# Shaping a minibinder for Rv0494

The target is Rv0494, an uncharacterized helix-turn-helix transcriptional regulator from Mycobacterium tuberculosis. The site is a mostly helical surface where nonpolar side chains lie among charged ones.

Target sequence: MVEPMNQSSVFQPPDRQRVDERIATTIADAILDGVFPPGSTLPPERDLAERLGVNRTSLRQGLARLQQMGLIEVRHGSGSVVRDPEGLTHPAVVEALVRKLGPDFLVELLEIRAALGPLIGRLAAARSTPEDAEALCAALEVVQQADTAAARQAADLAYFRVLIHSTRNRALGLLYRWVEHAFGGREHALTGAYDDADPVLTDLRAINGAVLAGDPAAAAATVEAYLNASALRMVKSYRDRA

The binder has 63 residues and meets the site with two helices.

Starting sequence: SKEEMRRILEGNIARSNRELEIIDGMMEEARDEGKDKEYEFLKKVKRLYERIRERQKKQLRDL

Computed backbone of the complex, before any changes:
């Protein structure tokens, strides 16, 4: 039995949760690869648990994850029914699709990210408040003080969250977070993009200056330049890890 | 200002030229090492950056 979520559950060992995540990932990949086509039925839970080498409690947790993702409809006793993944928007489904589509999809995702960036810059420069300016400067300082590539990557993401907030466009914020989440499963492969602090800081300072000056065209152009340079660093990092 | 914007755009084009040179270098490495899948991947990356540079050049012309 899974313990109720509370302050104590923060200290639960991550390995138990990883088992049900691994089960869900394994089955999701099989569904997305067509081993279990839409409309088909997964083997009964007992048979499936035996084939996967897991206990039935862990399997049920994995199936519950798949149902939350919209990939299956759980049917007790007779096996769960596989749903059509096309059109699903759950972040975990998108992440699994990204793994399936390979590096070509990474290029396409980077292209979308680069296109959204100039709009973010333009709107932030036009709409940021003095409070936004303070938050942006504080976020930039965190990037400057990051000592590792992983910390710098996290700080860059935090800077962009403040920048997107500054646009006062909730729809744009949601779209950018979707793109950001789509990269989440490849996060470690892309960390190499942040090995060198200098190009990151140089570009973020240029963005920050343009936004604080209230210059939408300059902000768009500087965000574009940064995201293009960052995308190439991500391509190189991915190539080195693939 | 228009002059500041022109300088930024010209800088961005220069950066795109450098980025395309880097991609060309990575493609040569992949070819020399017989990494055919990597080479084809990098060709797609190159096409993306060529499109980016063309859009930047259009922006400069329209300024």
């Amino acid at each position: 039995m899974v313990e109720p979520m509370n302050q104590s559950s923060v200290f639960q060992p991550p390995d138990r949760q990883r088992v049900d995540e691994r089960i869900a990932t394994t089955i999701a990949d099989a569904i997305l690869d067509g081993v279990f086509p839409p409309g088909s039925t997964l083997p009964p839970e007992r048979d499936l648990a035996e084939r996967l080498g897991v206990n039935r409690t862990s399997l049920r947790q994995g199936l519950a994850r798949l149902q939350q993702m919209g990939l299956i409809e759980v049917r007790h006793g007779s096996g769960s029914v596989v749903r059509d993944p096309e059109g699903l928007t759950h972040p975990a489904v998108v992440e699994a699709l990204v793994r399936k589509l390979g590096p070509d999809f990474l290029v396409e995702l980077l292209e979308i990210r680069a296109a959204l960036g100039p709009l973010i810059g333009r709107l932030a420069a036009a709409r940021s408040t003095p409070e936004d300016a303070e938050a942006l400067c504080a976020a930039l300082e965190v990037v400057q003080q990051a000592d590792t590539a992983a910390a710098r990557q996290a700080a860059d993401l935090a800077y962009f969250r403040v920048l997107i907030h500054s646009t006062r466009n909730r729809a744009l914020g949601l779209l950018y977070r979707w793109v950001e989440h789509a990269f989440g499963g490849r996060e470690h492969a892309l960390t190499g993009a942040y090995d060198d602090a200098d190009p990151v800081l140089t570009d973020l300072r240029a963005i920050n200056g343009a936004v604080l000056a209230g210059d939408p065209a300059a902000a768009a152009a500087t965000v574009e330049a940064y995201l293009n340079a960052s995308a190439l660093r991500m391509v190189k990092s991915y190539r080195d890890r693939a | 200002s228009k002059e500041e914007m022109r300088r930024i755009l010209e800088g961005n084009i220069a950066r795109s030229n450098r980025e395309l040179e880097i991609i060309d270098g990575m493609m040569e490495e992949a070819r020399d090492e017989g990494k055919d899948k990597e080479y084809e991947f990098l060709k797609k990356v190159k096409r993306l950056y060529e499109r980016i540079r063309e859009r930047q050049k259009k922006q400069l012309r329209d300024l």

Every structure and outcome here comes from computation, with nothing measured in a lab. Residues numbered above 100 are the target's, and the rest are the binder's. Each trial is compared with the working design, the best so far.

## 1. Position 49

After changing tyrosine 49 to phenylalanine, how well does the binder bind? Far better than before, the prediction says, and the replacement is kept.

On the second helix, Tyr49 hydrogen-bonds to the target's backbone at Asn228 and Leu232. Phe49 gives up those bonds, still rests against both residues and also reaches Ala231. The ring may seat better without its hydroxyl.

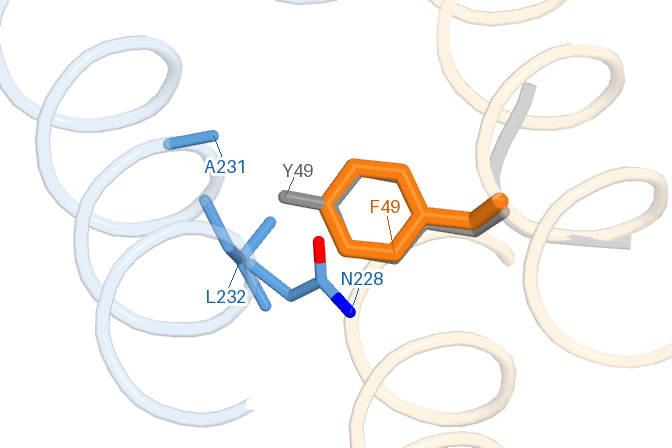
Tyrosine 49 to phenylalanine beside Asn228, Ala231 and Leu232, with the old side chain gray, the new orange and target residues blue. Here and below, any dashes link polar atoms that lie close in one sampled model; the description keeps to bonds found in a majority of the models.

## 2. Position 38

How would binding shift on changing glutamate 38 to lysine? It is predicted to weaken, so Glu38 stays.

This second-helix residue trades a salt bridge with the target's Arg239 for one with Asp240. The binder's Met26 and Glu29 also lose hold of Arg239, perhaps because the new positive charge repels it.

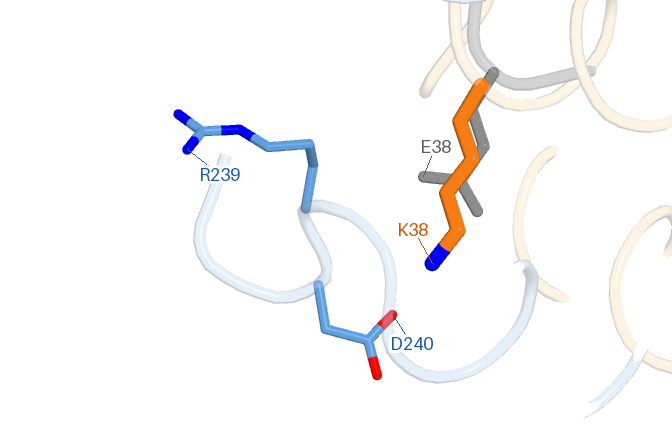
Glutamate 38 to lysine, near Arg239 and Asp240.

## 3. Position 52

Does changing isoleucine 52 to valine make the binder less sticky? No, it is predicted to become stickier, and Val52 joins the working design.

Valine keeps the second helix's contact with Asn228 and adds Glu224. Elsewhere, Phe41 gains Leu106 and Lys44 gains Val107, suggesting that isoleucine's particular shape hinders the helix from settling.

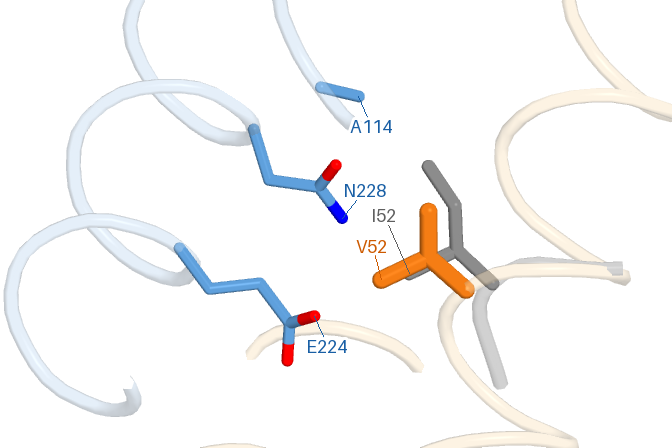
Isoleucine 52 to valine, with Ala114, Glu224 and Asn228.

## 4. Position 22

How well does the binder hold after changing isoleucine 22 to methionine? Less well, by prediction, so Ile22 remains.

Either side chain touches Leu232 from the first helix, but with methionine, Met26 loses Lys236 and Phe41 loses Leu106. The stiffer, branched isoleucine may support the surrounding packing better.

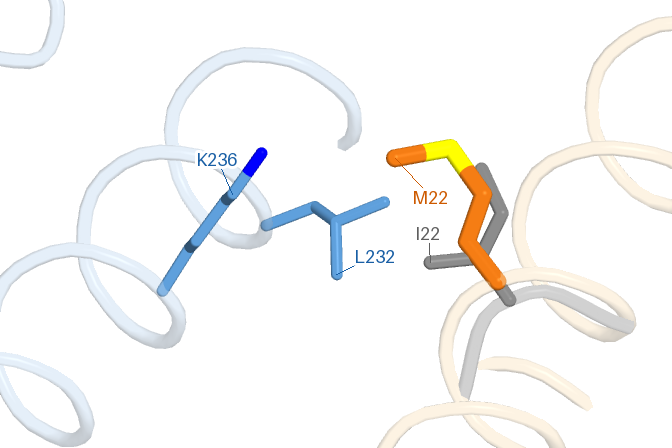
Isoleucine 22 to methionine, beside Leu232 and Lys236.

## 5. Positions 19 and 26

What happens to binding on changing glutamate 19 to aspartate and methionine 26 to tryptophan? It is expected to strengthen, and both first-helix replacements carry forward.

Asp19 keeps Leu232 but loses Asn228. Where Met26 lies against Lys236 and Arg239, Trp26 also covers Leu232 and Val235. Its broad ring plausibly suits this nonpolar patch, though this trial cannot divide the credit.

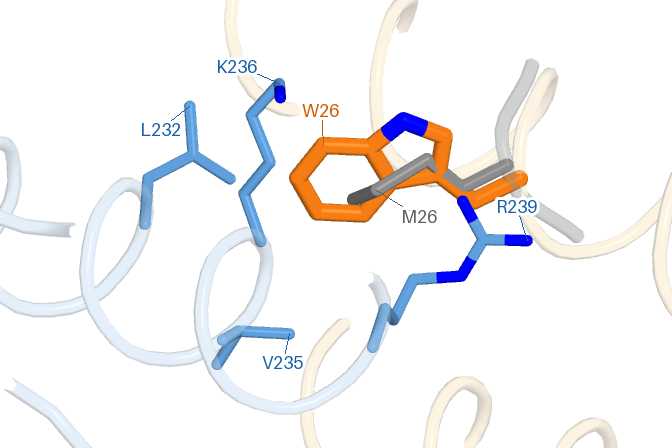
Methionine 26 to tryptophan, with Leu232, Val235, Lys236 and Arg239.

## 6. Positions 4 and 51

Is the binder less sticky after changing glutamate 4 to lysine and arginine 51 to phenylalanine? No, it is modelled as about equally sticky, and neither is kept.

Lys4, early in the first helix, makes a salt bridge with Asp215 that glutamate cannot. On the second helix, Phe51 forfeits arginine's bridge to Glu111 and finds no lasting partner. Gain and loss may cancel.

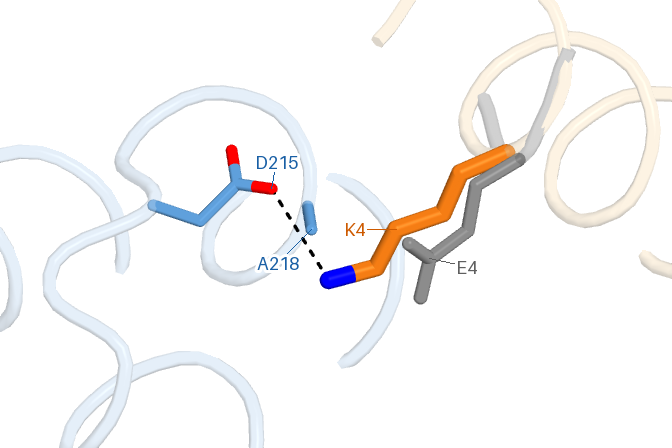
Glutamate 4 to lysine, near Asp215 and Ala218.

## 7. Positions 15, 26 and 41

How well does the binder bind after changing arginine 15 to glutamine, tryptophan 26 to methionine and phenylalanine 41 to leucine? Far less well, as computed, and all are dropped.

In the working design, Arg15 pairs with Asp203, Trp26 covers the patch around Val235, and Phe41 touches Pro103, Val107, Val235 and Tyr238. The variant cannot be placed reliably on the target, so its contacts are unknown and no single replacement takes the blame.

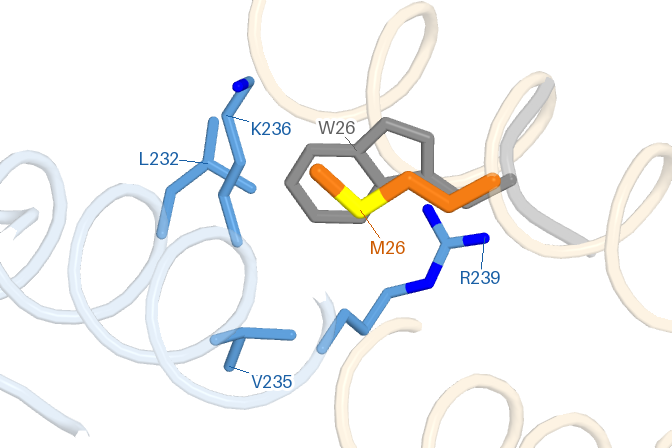
Tryptophan 26 to methionine, with Leu232, Val235, Lys236 and Arg239.

## 8. Positions 4, 38 and 59

How would binding respond to changing glutamate 4 to lysine, glutamate 38 to aspartate and glutamine 59 to asparagine? It is predicted to strengthen slightly, and all three are adopted.

Lys4 adds a salt bridge to Asp215, Asp38 preserves the one to Arg239, and Asn59 loses glutamine's faint touch on Glu224. Better charge matching may help, but the replacements are not separated here.

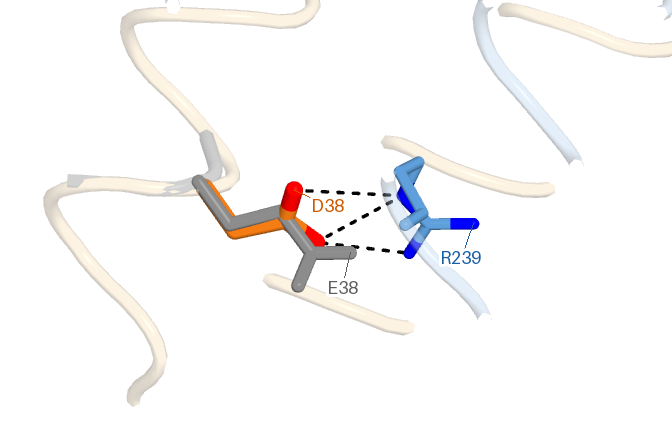
Glutamate 38 to aspartate, beside Arg239.

## 9. Position 26

Does changing tryptophan 26 to methionine alone loosen the binder's grip? Yes, predicted binding is far weaker, so Trp26 stays.

Methionine retains Arg239 but lets go of Leu232, Val235 and Lys236, while Phe41 loses Tyr238. This isolates tryptophan's value, which probably comes from covering a surface too wide for a slender chain.

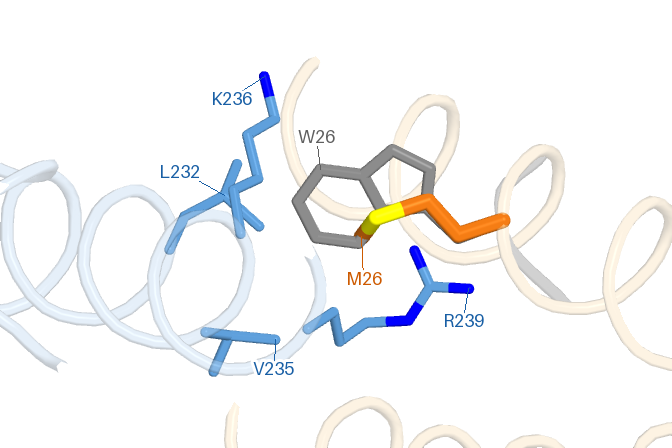
Tryptophan 26 to methionine, beside Leu232, Val235, Lys236 and Arg239.

## 10. Positions 4, 8 and 12

How does the binder fare after changing lysine 4 to histidine, isoleucine 8 to tryptophan and asparagine 12 to tryptophan? Far worse in the prediction, and none is kept.

The first helix's new rings reach Ala206, Thr222 and Ala225. However, the Asp215 salt bridge and Asn12's hydrogen bond to the Ala221 backbone disappear, and Trp26 loses Val235. The added bulk may lever the binder out of position.

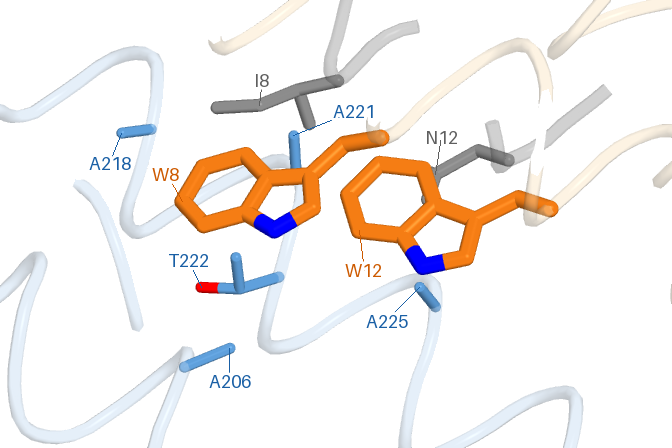
Isoleucine 8 and asparagine 12 to tryptophan, with Ala206, Ala218, Ala221, Thr222 and Ala225.

## 11. Position 38

How would binding shift on returning aspartate 38 to glutamate? It is expected to barely move, and Asp38 remains.

Both acids form a salt bridge with Arg239. Given lysine's result in trial 2, charge seems to matter more here than length.

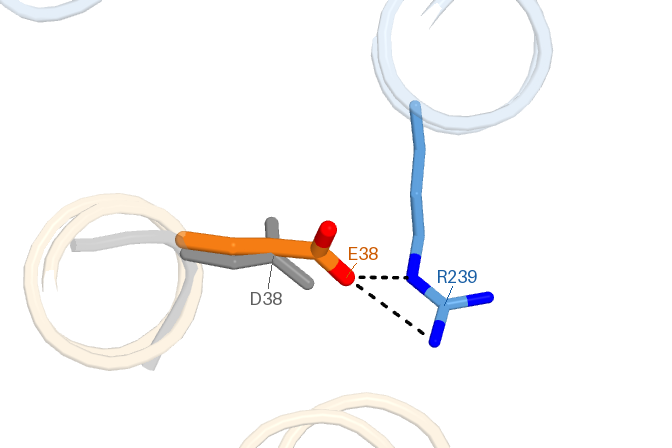
Aspartate 38 to glutamate, beside Arg239.

## 12. Position 55

Does changing arginine 55 to alanine make the binder less sticky? No, predicted binding is about equal, and the working design keeps Arg55.

Alanine removes a second-helix salt bridge to Glu224, while Gln56 comes to rest against that residue. The bridge appears dispensable, as ion pairs exposed to water often are.

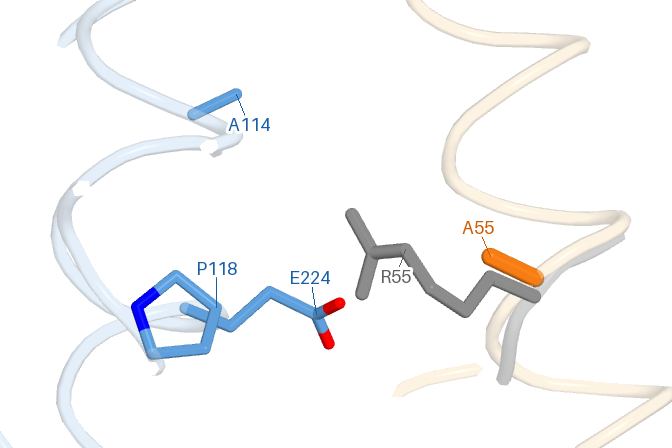
Arginine 55 to alanine, with Ala114, Pro118 and Glu224.

## 13. Position 48

After changing leucine 48 to histidine, how well does the binder hold? About as well as before, by computation, so Leu48 stays.

From the second helix, both side chains lie against Leu110 and Glu111. This partly nonpolar, partly charged spot may suit either.

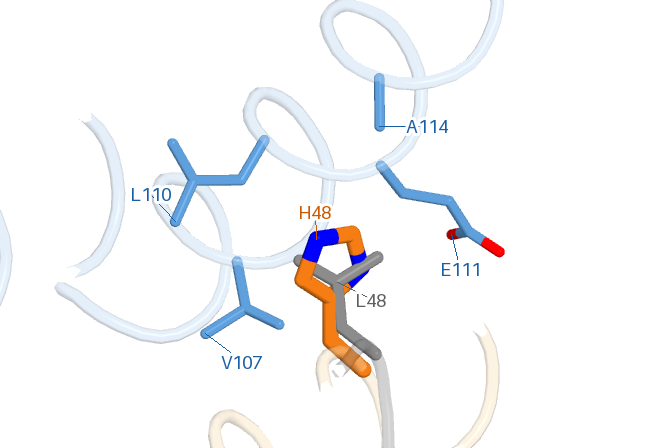
Leucine 48 to histidine, among Val107, Leu110, Glu111 and Ala114.

## 14. Position 15

What would changing arginine 15 to tyrosine do to binding? It is predicted to weaken greatly, and Arg15 is retained.

Tyrosine loses the first helix's salt bridge to Asp203 and makes no stable contact instead. Ile8 also leaves Ala218, Trp26 leaves Val235 and Phe49 leaves Asn228. Beyond removing a charge, the rigid ring may disturb how the binder sits.

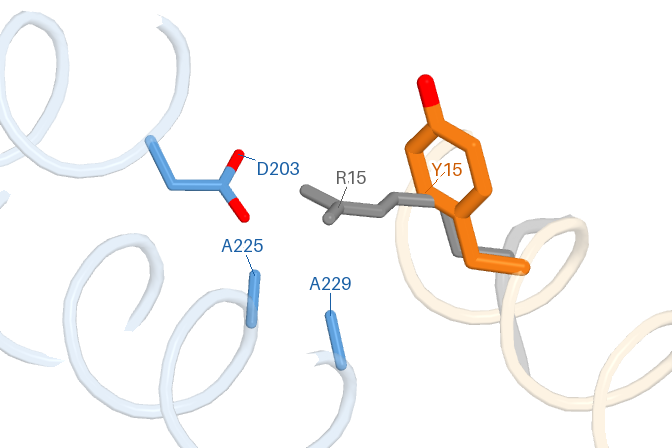
Arginine 15 to tyrosine, near Asp203, Ala225 and Ala229.

## 15. Positions 26 and 41

Is the binder less sticky after changing tryptophan 26 to methionine and phenylalanine 41 to serine? Yes, far less in the prediction, so both are discarded.

Each helix loses a ring that touches Val235 and Arg239, and no trustworthy arrangement of the complex emerges. Met26 is already costly alone, so serine's share is unknown.

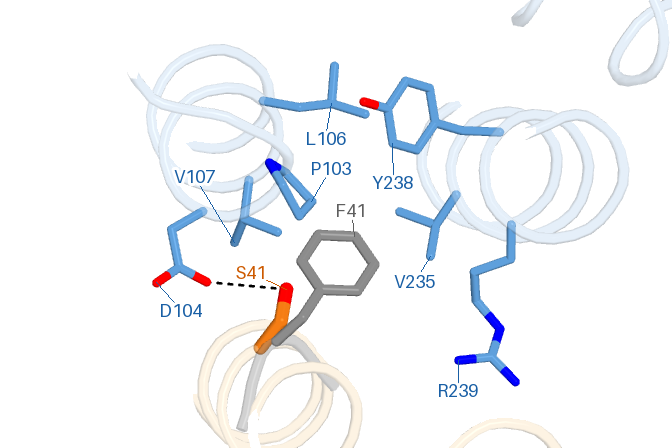
Phenylalanine 41 to serine, with target residues including Pro103, Val107, Val235 and Tyr238.

## 16. Position 49

How well does the binder bind after changing phenylalanine 49 to histidine? About as well, as modelled, and Phe49 stays.

Histidine loses Ala231 but still lies against Asn228 and Leu232, and it hydrogen-bonds to Asn228. Those bonds may offset the lost packing. Polarity thus seems tolerable, and tyrosine's drawback may be its length.

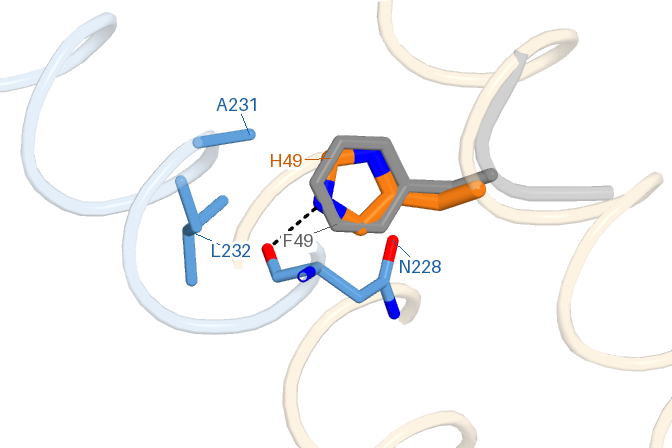
Phenylalanine 49 to histidine, beside Asn228, Ala231 and Leu232.

## 17. Position 52

How would binding respond to changing valine 52 to leucine? Little shift is predicted, so Val52 remains.

Leucine keeps Asn228 and loses Glu224, while Leu48 gains Val107. Since leucine is as large as isoleucine, size alone cannot explain valine's advantage in trial 3.

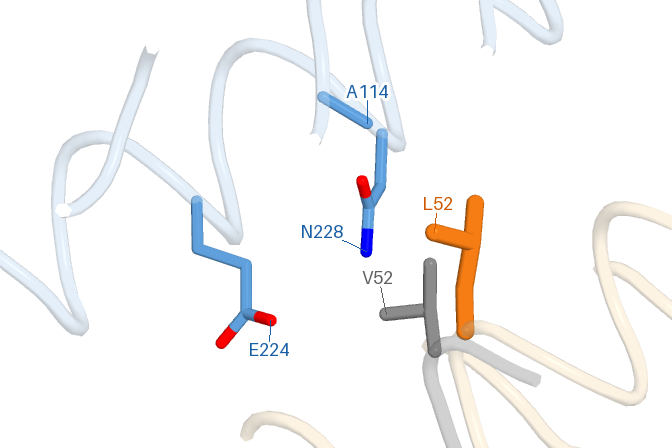
Valine 52 to leucine, with Ala114, Glu224 and Asn228.

## 18. Position 41

Does changing phenylalanine 41 to glutamate loosen the binder's grip? Yes, computed binding falls sharply, and Phe41 is kept.

The ring spans Pro103, Val107, Val235, Tyr238 and Arg239. Glutamate holds only Pro103 and brings its negative charge close to Asp104. Lost nonpolar packing and repulsion probably both contribute.

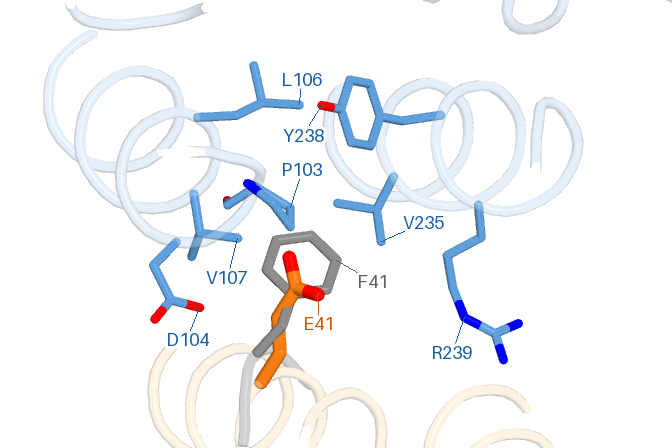
Phenylalanine 41 to glutamate, with target residues including Pro103, Asp104, Val107 and Val235.

## 19. Positions 15, 52 and 56

How well does the binder hold after changing arginine 15 to glutamine, valine 52 to leucine and glutamine 56 to lysine? About as well, by prediction, and none is adopted.

Gln15 loses the Asp203 salt bridge, Leu52 trades Glu224 for Ala114, and Lys56 leans on Glu224 in place of a hydrogen bond. Unless the other replacements compensate, the bridge is expendable, which points to tyrosine's ring as the problem in trial 14.

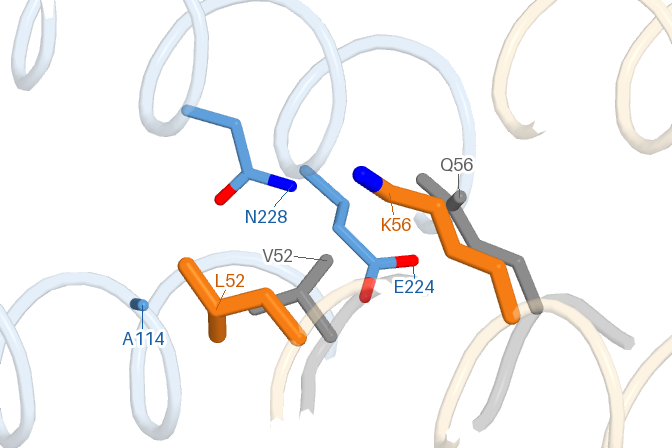
Valine 52 to leucine and glutamine 56 to lysine, with Ala114, Glu224 and Asn228.

## The resulting design

The best design overall comes from trial 8 and is predicted to bind far better than the start, with a confidently modelled interface. It carries Lys4, Asp19, Trp26, Asp38, Phe49, Val52 and Asn59.

Final sequence: SKEKMRRILEGNIARSNRDLEIIDGWMEEARDEGKDKDYEFLKKVKRLFERVRERQKKNLRDL

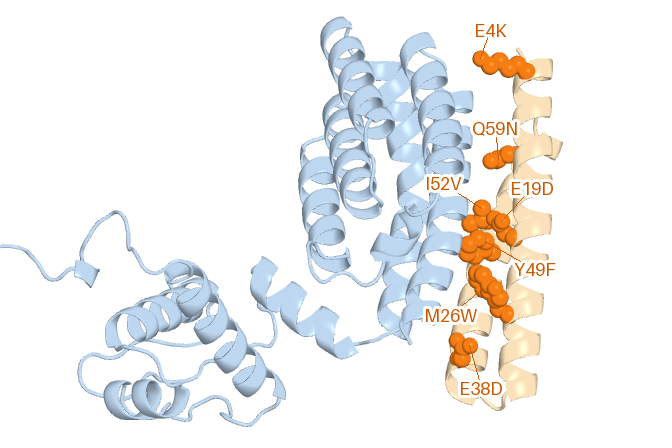
The whole final complex, with the target pale blue, the binder pale orange and side chains that differ from the start as orange spheres.

## What this target wants

The predictions favor an aromatic core over the target's nonpolar surface: Trp26 across Leu232 and Val235, Phe41 linking Val107 to Val235 and Tyr238, and phenylalanine or histidine at position 49 beside Asn228. Around it, they favor an acid at 38 facing Arg239, isoleucine at 22, and valine or leucine at 52. Lys4 complements Asp215, though its benefit is never isolated. Position 48 tolerates histidine, and 55 tolerates alanine.

They disfavor methionine at 22 or 26, glutamate at 41, lysine at 38, and tyrosine at 15 or 49. Paired tryptophans at 8 and 12, tested only alongside His4, also look best avoided despite the contacts they add.